# Side-chain changes in a minibinder against tubulin-specific chaperone A

A lone phenylalanine, set among glutamines, lysines and aliphatic residues, distinguished the helical site studied on tubulin-specific chaperone A from Hymenostomatida. The binder was a 75-residue helical miniprotein. All structures and binding effects described here were computed, not measured, and may be mistaken.

Target sequence: MDPVLKQLKIKSGAVKRLQKEYVCYQLEEQKQKEKLEQMKQQGVDDYEIKKMTEFLEETQAVFPGCRTRLQDTLNEFTSWMNENGDNLAIKDTQEKTEAEDIIQQATQFLEQLNALN

Starting binder sequence: SKLTEKQKDIIIRMINLLFEVKKGRSSTREDRNELLEILDEAPNNELPDAAIAVIILAQMSAEQLEEVYRAVANQ

Each variant carried one new mutation and was compared with the template, meaning the best design up to that point. The starting design was the first template.

## L18F

Leu18, in the binder's first helix, only grazed target Leu27. L18F was predicted to weaken binding, and the mutation was not kept. No reliable pose was obtained. So marginal a contact does little to explain the loss, although a rigid ring may have fitted poorly among the binder's own helices.

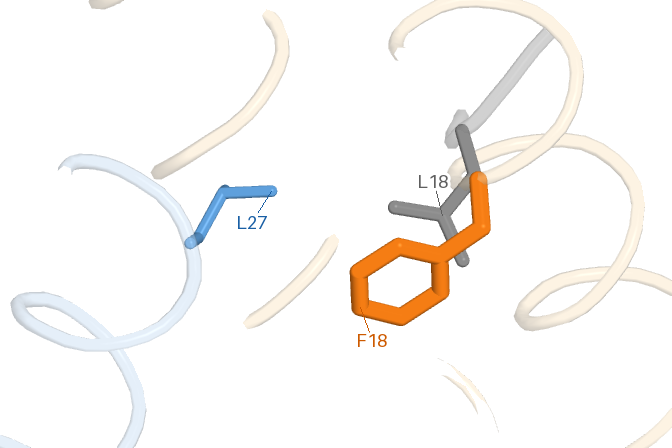
L18F near target Leu27, with the old side chain in gray, the new one in orange and target residues in blue. Here and below, any dashes link polar atoms that lie close in one sampled model; the description keeps to bonds found in a majority of the models.

## V21A

Binder Val21, also in helix 1, rested against Leu27 and Lys31 of the target. The V21A variant was dropped, as it was expected to bind less well. The model could not place it with confidence. Alanine lacks valine's two methyl branches and probably left the leucine and the hydrocarbon stem of the lysine less well covered.

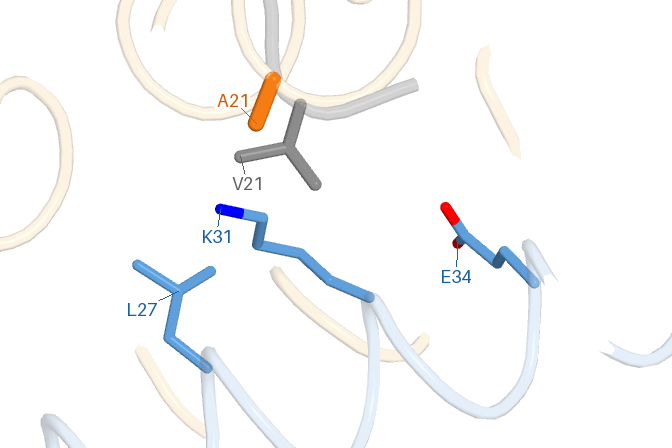
V21A with target Leu27, Lys31 and Glu34.

## I55V

Ile55, in the binder's third helix, packed against target Tyr22, Gln26 and Phe109. The I55V variant bound the target worse in the prediction and was set aside. Its pose was uncertain. Valine keeps the branched shape but is one carbon shorter, which suggests that the full reach of isoleucine was needed to fill the space by the two aromatic rings.

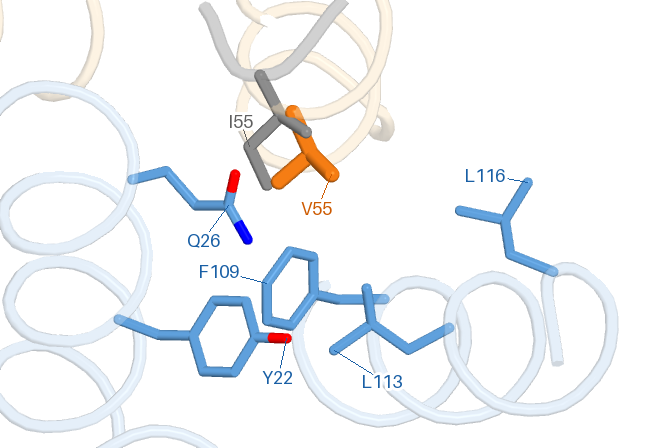
I55V with target Tyr22, Gln26, Phe109, Leu113 and Leu116.

## R32K

Arg32, in binder helix 2, lay in faint contact with target Cys24. The affinity of the R32K variant was estimated to be lower than that of the template, which was retained. No dependable pose emerged. The positive charge was conserved, so arginine's length or its flat, hydrogen-bonding tip may have mattered, but the contacts did not show how.

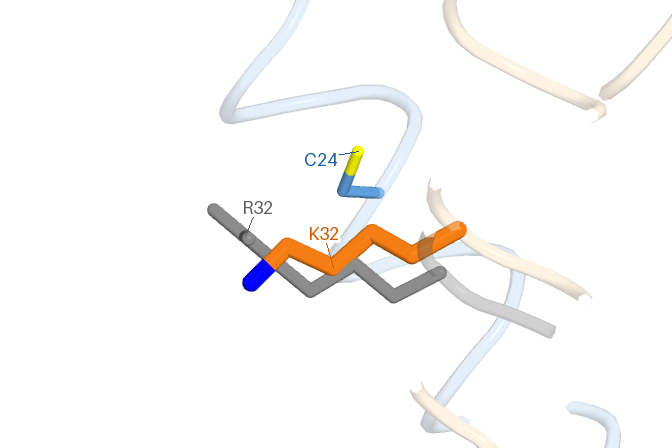
R32K beside target Cys24.

## I52K

Binder Ile52, in helix 3, lay against target Phe109 and Gln112. The model indicated that I52K left the interface about as strong as before, and the template did not change.

Lys52 still touched Gln112 but no longer Phe109. Binder Ala51 gained packing on target Val23, while Val54 lost it. The binder also gave up the hydrogen bond from Thr28 to target Lys31 and the contact of Ile55 with target Tyr22. Position 52 may have been exposed enough for lysine to lay its stem along the target and keep its charge in water.

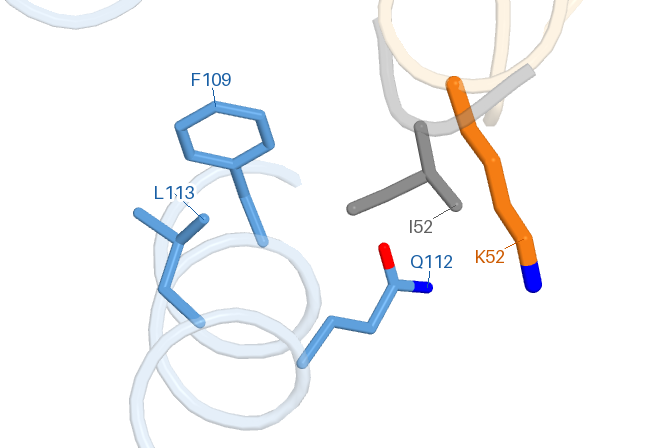
I52K with target Phe109, Gln112 and Leu113.

## L35E

Leu35, in binder helix 2, covered a hydrophobic patch formed by target Val23, Cys24 and Leu27. L35E was predicted to weaken binding severely and was rejected. The variant had no well-defined pose. Burying a carboxylate means stripping away its water, and these three side chains offered no positive charge in return, which probably accounted for the size of the loss.

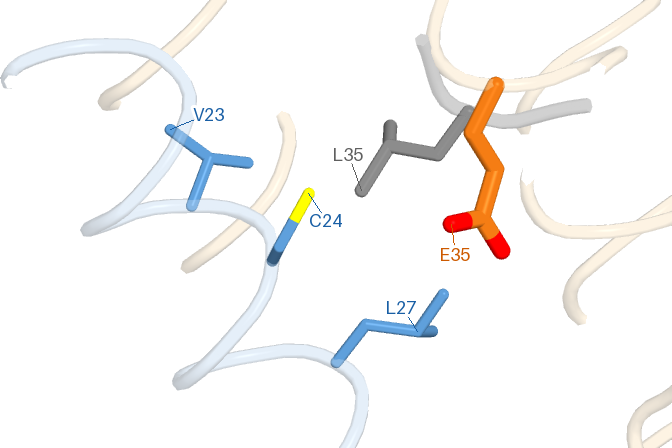
L35E, laid onto the earlier design's pose, with target Val23, Cys24 and Leu27.

## R32F

This variant returned to binder Arg32 and its light touch on target Cys24. R32F was discarded, with binding predicted to be poorer. The complex could not be modelled with confidence. Since neither lysine's charge nor phenylalanine's flat ring replaced arginine, something particular to that side chain seemed useful, perhaps within the binder itself.

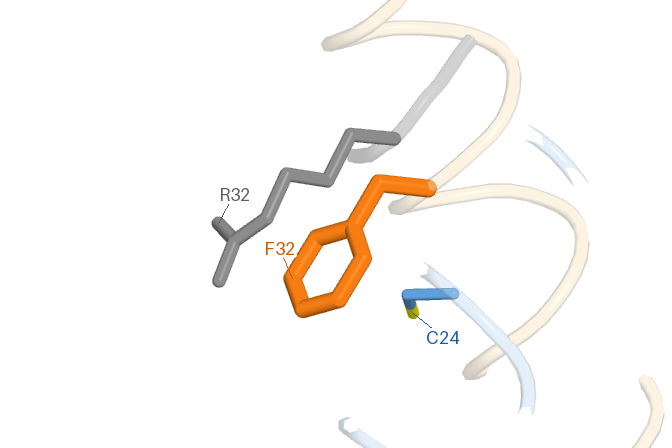
R32F beside target Cys24.

## A58Y

Ala58, in binder helix 3, sat against target Gln30 and shared a backbone hydrogen bond with it. The A58Y variant was computed to bind the target worse and was not carried forward. Its placement remained unresolved. A backbone hydrogen bond requires close approach, and a tyrosine ring may have held the helices too far apart.

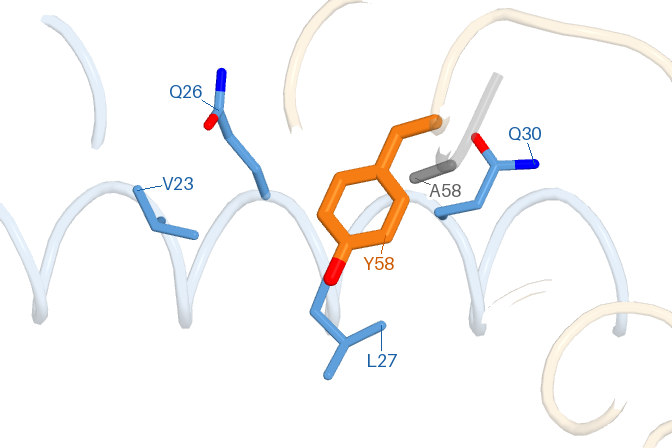
A58Y with target Val23, Gln26, Leu27 and Gln30.

## A58N

Asparagine was next placed at binder position 58, where alanine packed on and hydrogen-bonded to target Gln30. The estimated affinity of the A58N variant fell far below that of the template, so alanine stayed. Again no pose could be trusted.

Size alone could not explain the result, because the larger tyrosine had cost less. Both side chains may have crowded the contact, with asparagine adding a poor helix propensity and a polar group that is costly to bury.

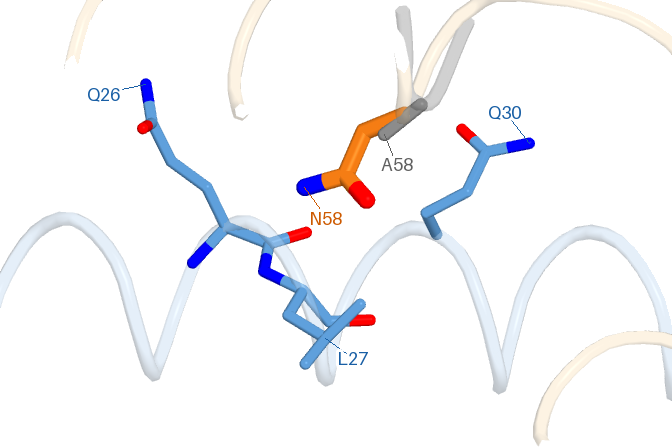
A58N with target Gln26, Leu27 and Gln30.

## V54F

Binder Val54, in helix 3, packed only on target Val23. According to the model, V54F greatly strengthened the interface, and this variant became the template.

Phe54 reached both Val23 and Leu27, so the ring probably filled hydrophobic space that valine had left open. Binder Lys22 gained packing on target Glu34 and a backbone hydrogen bond with target Gln38. Target Lys31 exchanged its hydrogen bond with binder Thr28 for one involving the backbone at binder Ser26. Binder Leu35 and Leu39 lost contact with target Cys24 and Lys20, respectively, suggesting a small shift in how the binder sat.

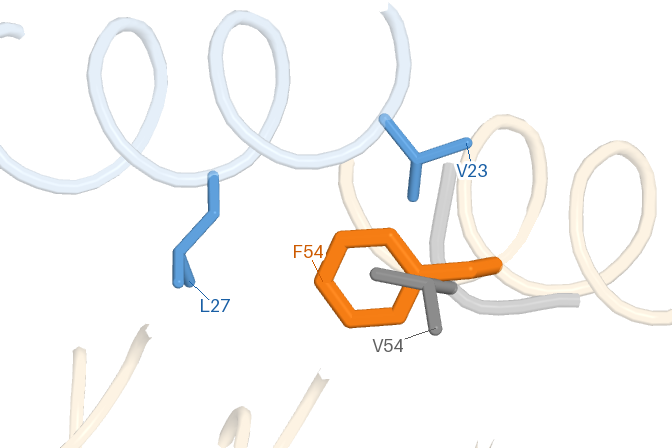
V54F with target Val23 and Leu27.

## P48Y

In the V54F template, Pro48 near the start of helix 3 just brushed target Gln105. P48Y had essentially no predicted effect on binding and was not adopted.

Tyr48 formed a backbone hydrogen bond with Gln105 and packed on target Gln105, Gln108 and Phe109. Binder Leu35, Leu39 and Asn44 picked up contacts with target Cys24, Lys20 and Ile102, respectively. At the other end of the site, however, the packing and backbone bonds recently gained by binder Lys22 and Ser26 disappeared. Gains at one end apparently offset losses at the other.

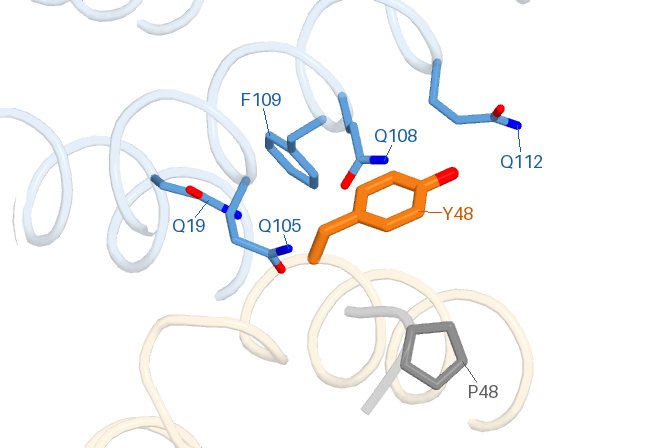
P48Y, with the old binder laid onto the new pose, near target Gln19, Gln105, Gln108, Phe109 and Gln112.

## T28K

Binder Thr28, in helix 2, packed against target Lys31. The T28K variant was predicted to bind more weakly and was dropped.

The new lysine touched target Glu28 instead, without forming a salt bridge. Binder Leu35 regained target Cys24, but the backbone bond between binder Ser26 and target Lys31 was lost. A long, positively charged side chain was probably a poorer neighbor for that lysine than a compact, neutral threonine.

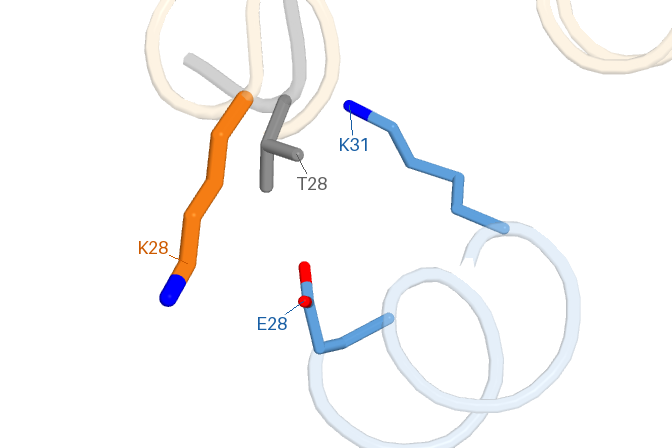
T28K with target Glu28 and Lys31.

## L39F

Leu39, in binder helix 2, contacted target Val23. The L39F variant bound the target less well in the model, and leucine was retained.

Phe39 touched the same valine, and binder Ile55 now reached it too, so the contacts did not account for the decline. Unlike the ring at position 54, this one found no additional partner and may simply have crowded a space that leucine already filled.

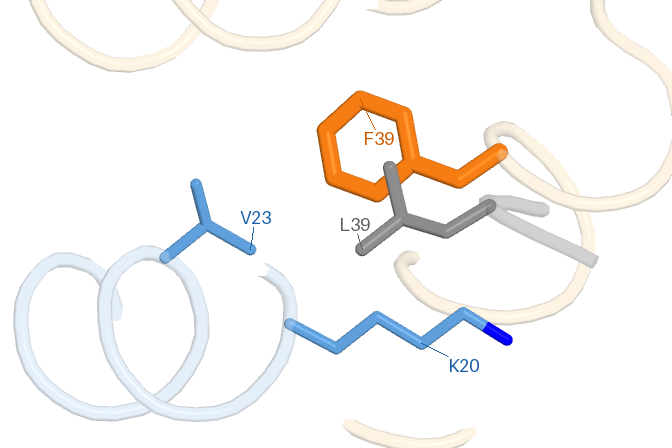
L39F with target Lys20 and Val23.

## K22R

Binder Lys22, in helix 1, packed on target Glu34, formed a salt bridge with it and shared a backbone hydrogen bond with target Gln38. The K22R variant's affinity was estimated to be much lower than the template's, and the mutation was rejected.

Arg22 kept the packing but lost both polar interactions. New contacts from binder Val21 to target Leu27 and from binder Leu35 to target Cys24 did not compensate. The Gln38 bond had also vanished with P48Y at no net cost, so the salt bridge was the likelier cause. Arginine carries the same charge, but its longer, broader end may not have suited the geometry.

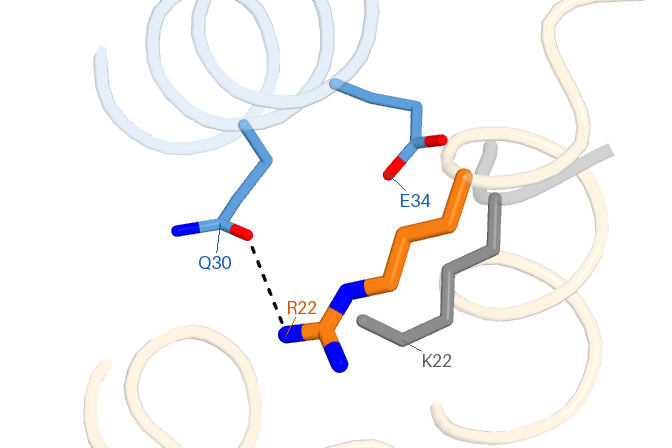
K22R with target Gln30 and Glu34.

## L47F

Binder Leu47, at the start of helix 3, had touched target Lys16 and Lys20 in the starting design but had no stable contact in the V54F template. The model indicated that L47F strengthened the interface, and V54F+L47F became the template.

Phe47 packed on target Gln19. Next to it, binder Pro48 came against target Gln108 and Phe109, and binder Asp49 formed a hydrogen bond with target Gln112. The larger ring probably spanned a gap and helped seat this end of the helix.

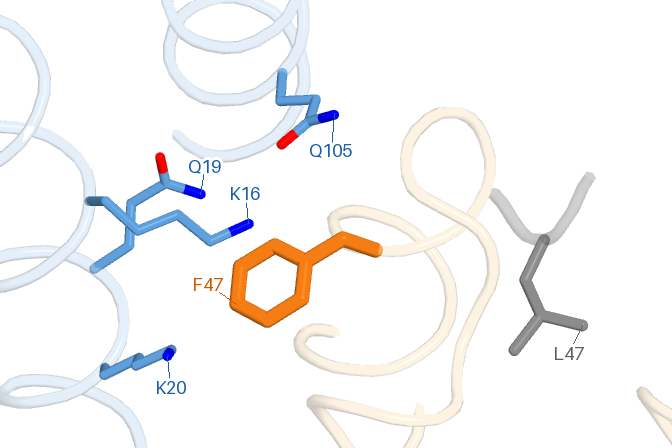
L47F, with the old binder laid onto the new pose, near target Lys16, Gln19, Lys20 and Gln105.

## P48S

In the V54F+L47F template, binder Pro48 packed on target Gln105, Gln108 and Phe109. P48S was predicted to improve binding substantially and was kept.

Ser48 still packed on Gln105 and Phe109, and added a backbone hydrogen bond with Gln105 and a hydrogen bond with target Gln112. In the preceding binder loop, Asn44 gained a hydrogen bond with target Lys16 and packing on target Ile102, while Asn45 met target Asp101. The binder lost the bond from Asp49 to Gln112, along with the packing of Lys22 on target Glu34 and of Ile52 on target Leu116.

Replacing proline frees a backbone NH, but tyrosine had also bonded to Gln105 without a net gain. Serine's small size and its bond to Gln112 may have made the difference. Because only serine was tested alongside Phe47, the benefit could also have depended on that neighbor.

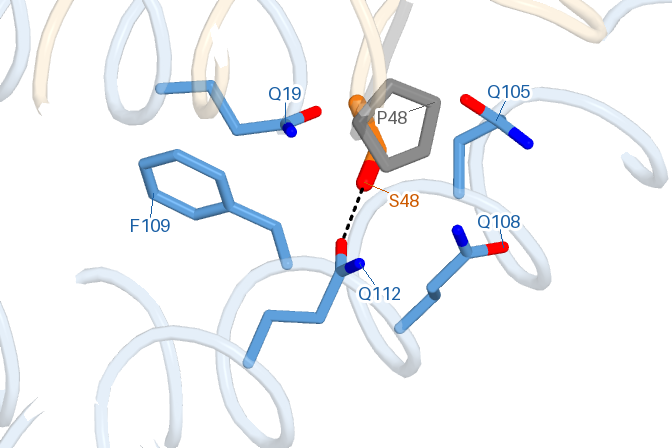
P48S with target Gln19, Gln105, Gln108, Phe109 and Gln112.

## The V54F+L47F+P48S design

The best design overall combined three mutations in helix 3. It was predicted to bind far better than the starting design, and its interface was modelled with confidence.

Final binder sequence: SKLTEKQKDIIIRMINLLFEVKKGRSSTREDRNELLEILDEAPNNEFSDAAIAFIILAQMSAEQLEEVYRAVANQ

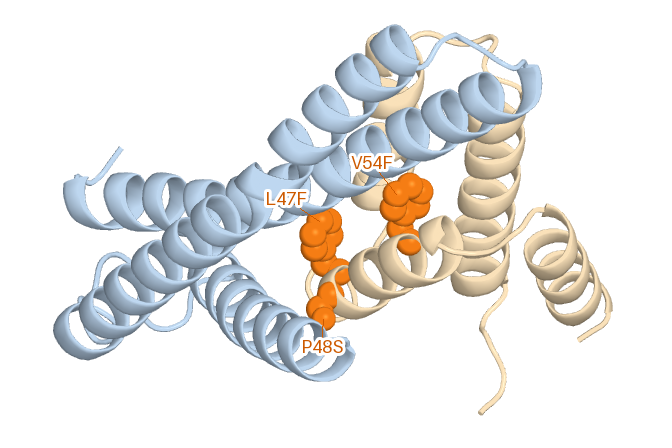
The whole final complex, with the target in pale blue, the binder in pale orange and the side chains that differ from the start as orange spheres.

## What the target wants from a binder

The predictions favored a well-fitted hydrophobic center. Target Val23 and Leu27 were best covered by leucine at binder position 35 and phenylalanine at 54, flanked by leucine at 39 and valine at 21. Isoleucine at binder position 55 suited target Tyr22 and Phe109, whereas position 52 tolerated lysine.

At the glutamine-rich end, the models preferred phenylalanine at binder position 47, against target Gln19, together with a small hydrogen-bonding serine at 48, facing target Gln105 and Gln112. At the opposite end they favored binder Lys22 paired with target Glu34, binder Thr28 beside target Lys31, and a small alanine at 58 against target Gln30. Salt bridges from binder Asp31 and Asp40 to target Lys31 and Lys20 were present in both the starting and final designs, but were not tested by mutation.

The predictions argued against a negative charge at binder position 35, shorter side chains at 21 and 55, added bulk at 18, 39 and 58, and lysine at 28. They also disfavored exchanging lysine and arginine at 22 or 32, even though the charge was preserved. Aromatic rings were favored only at 47 and 54, where they apparently had room to reach new target surface.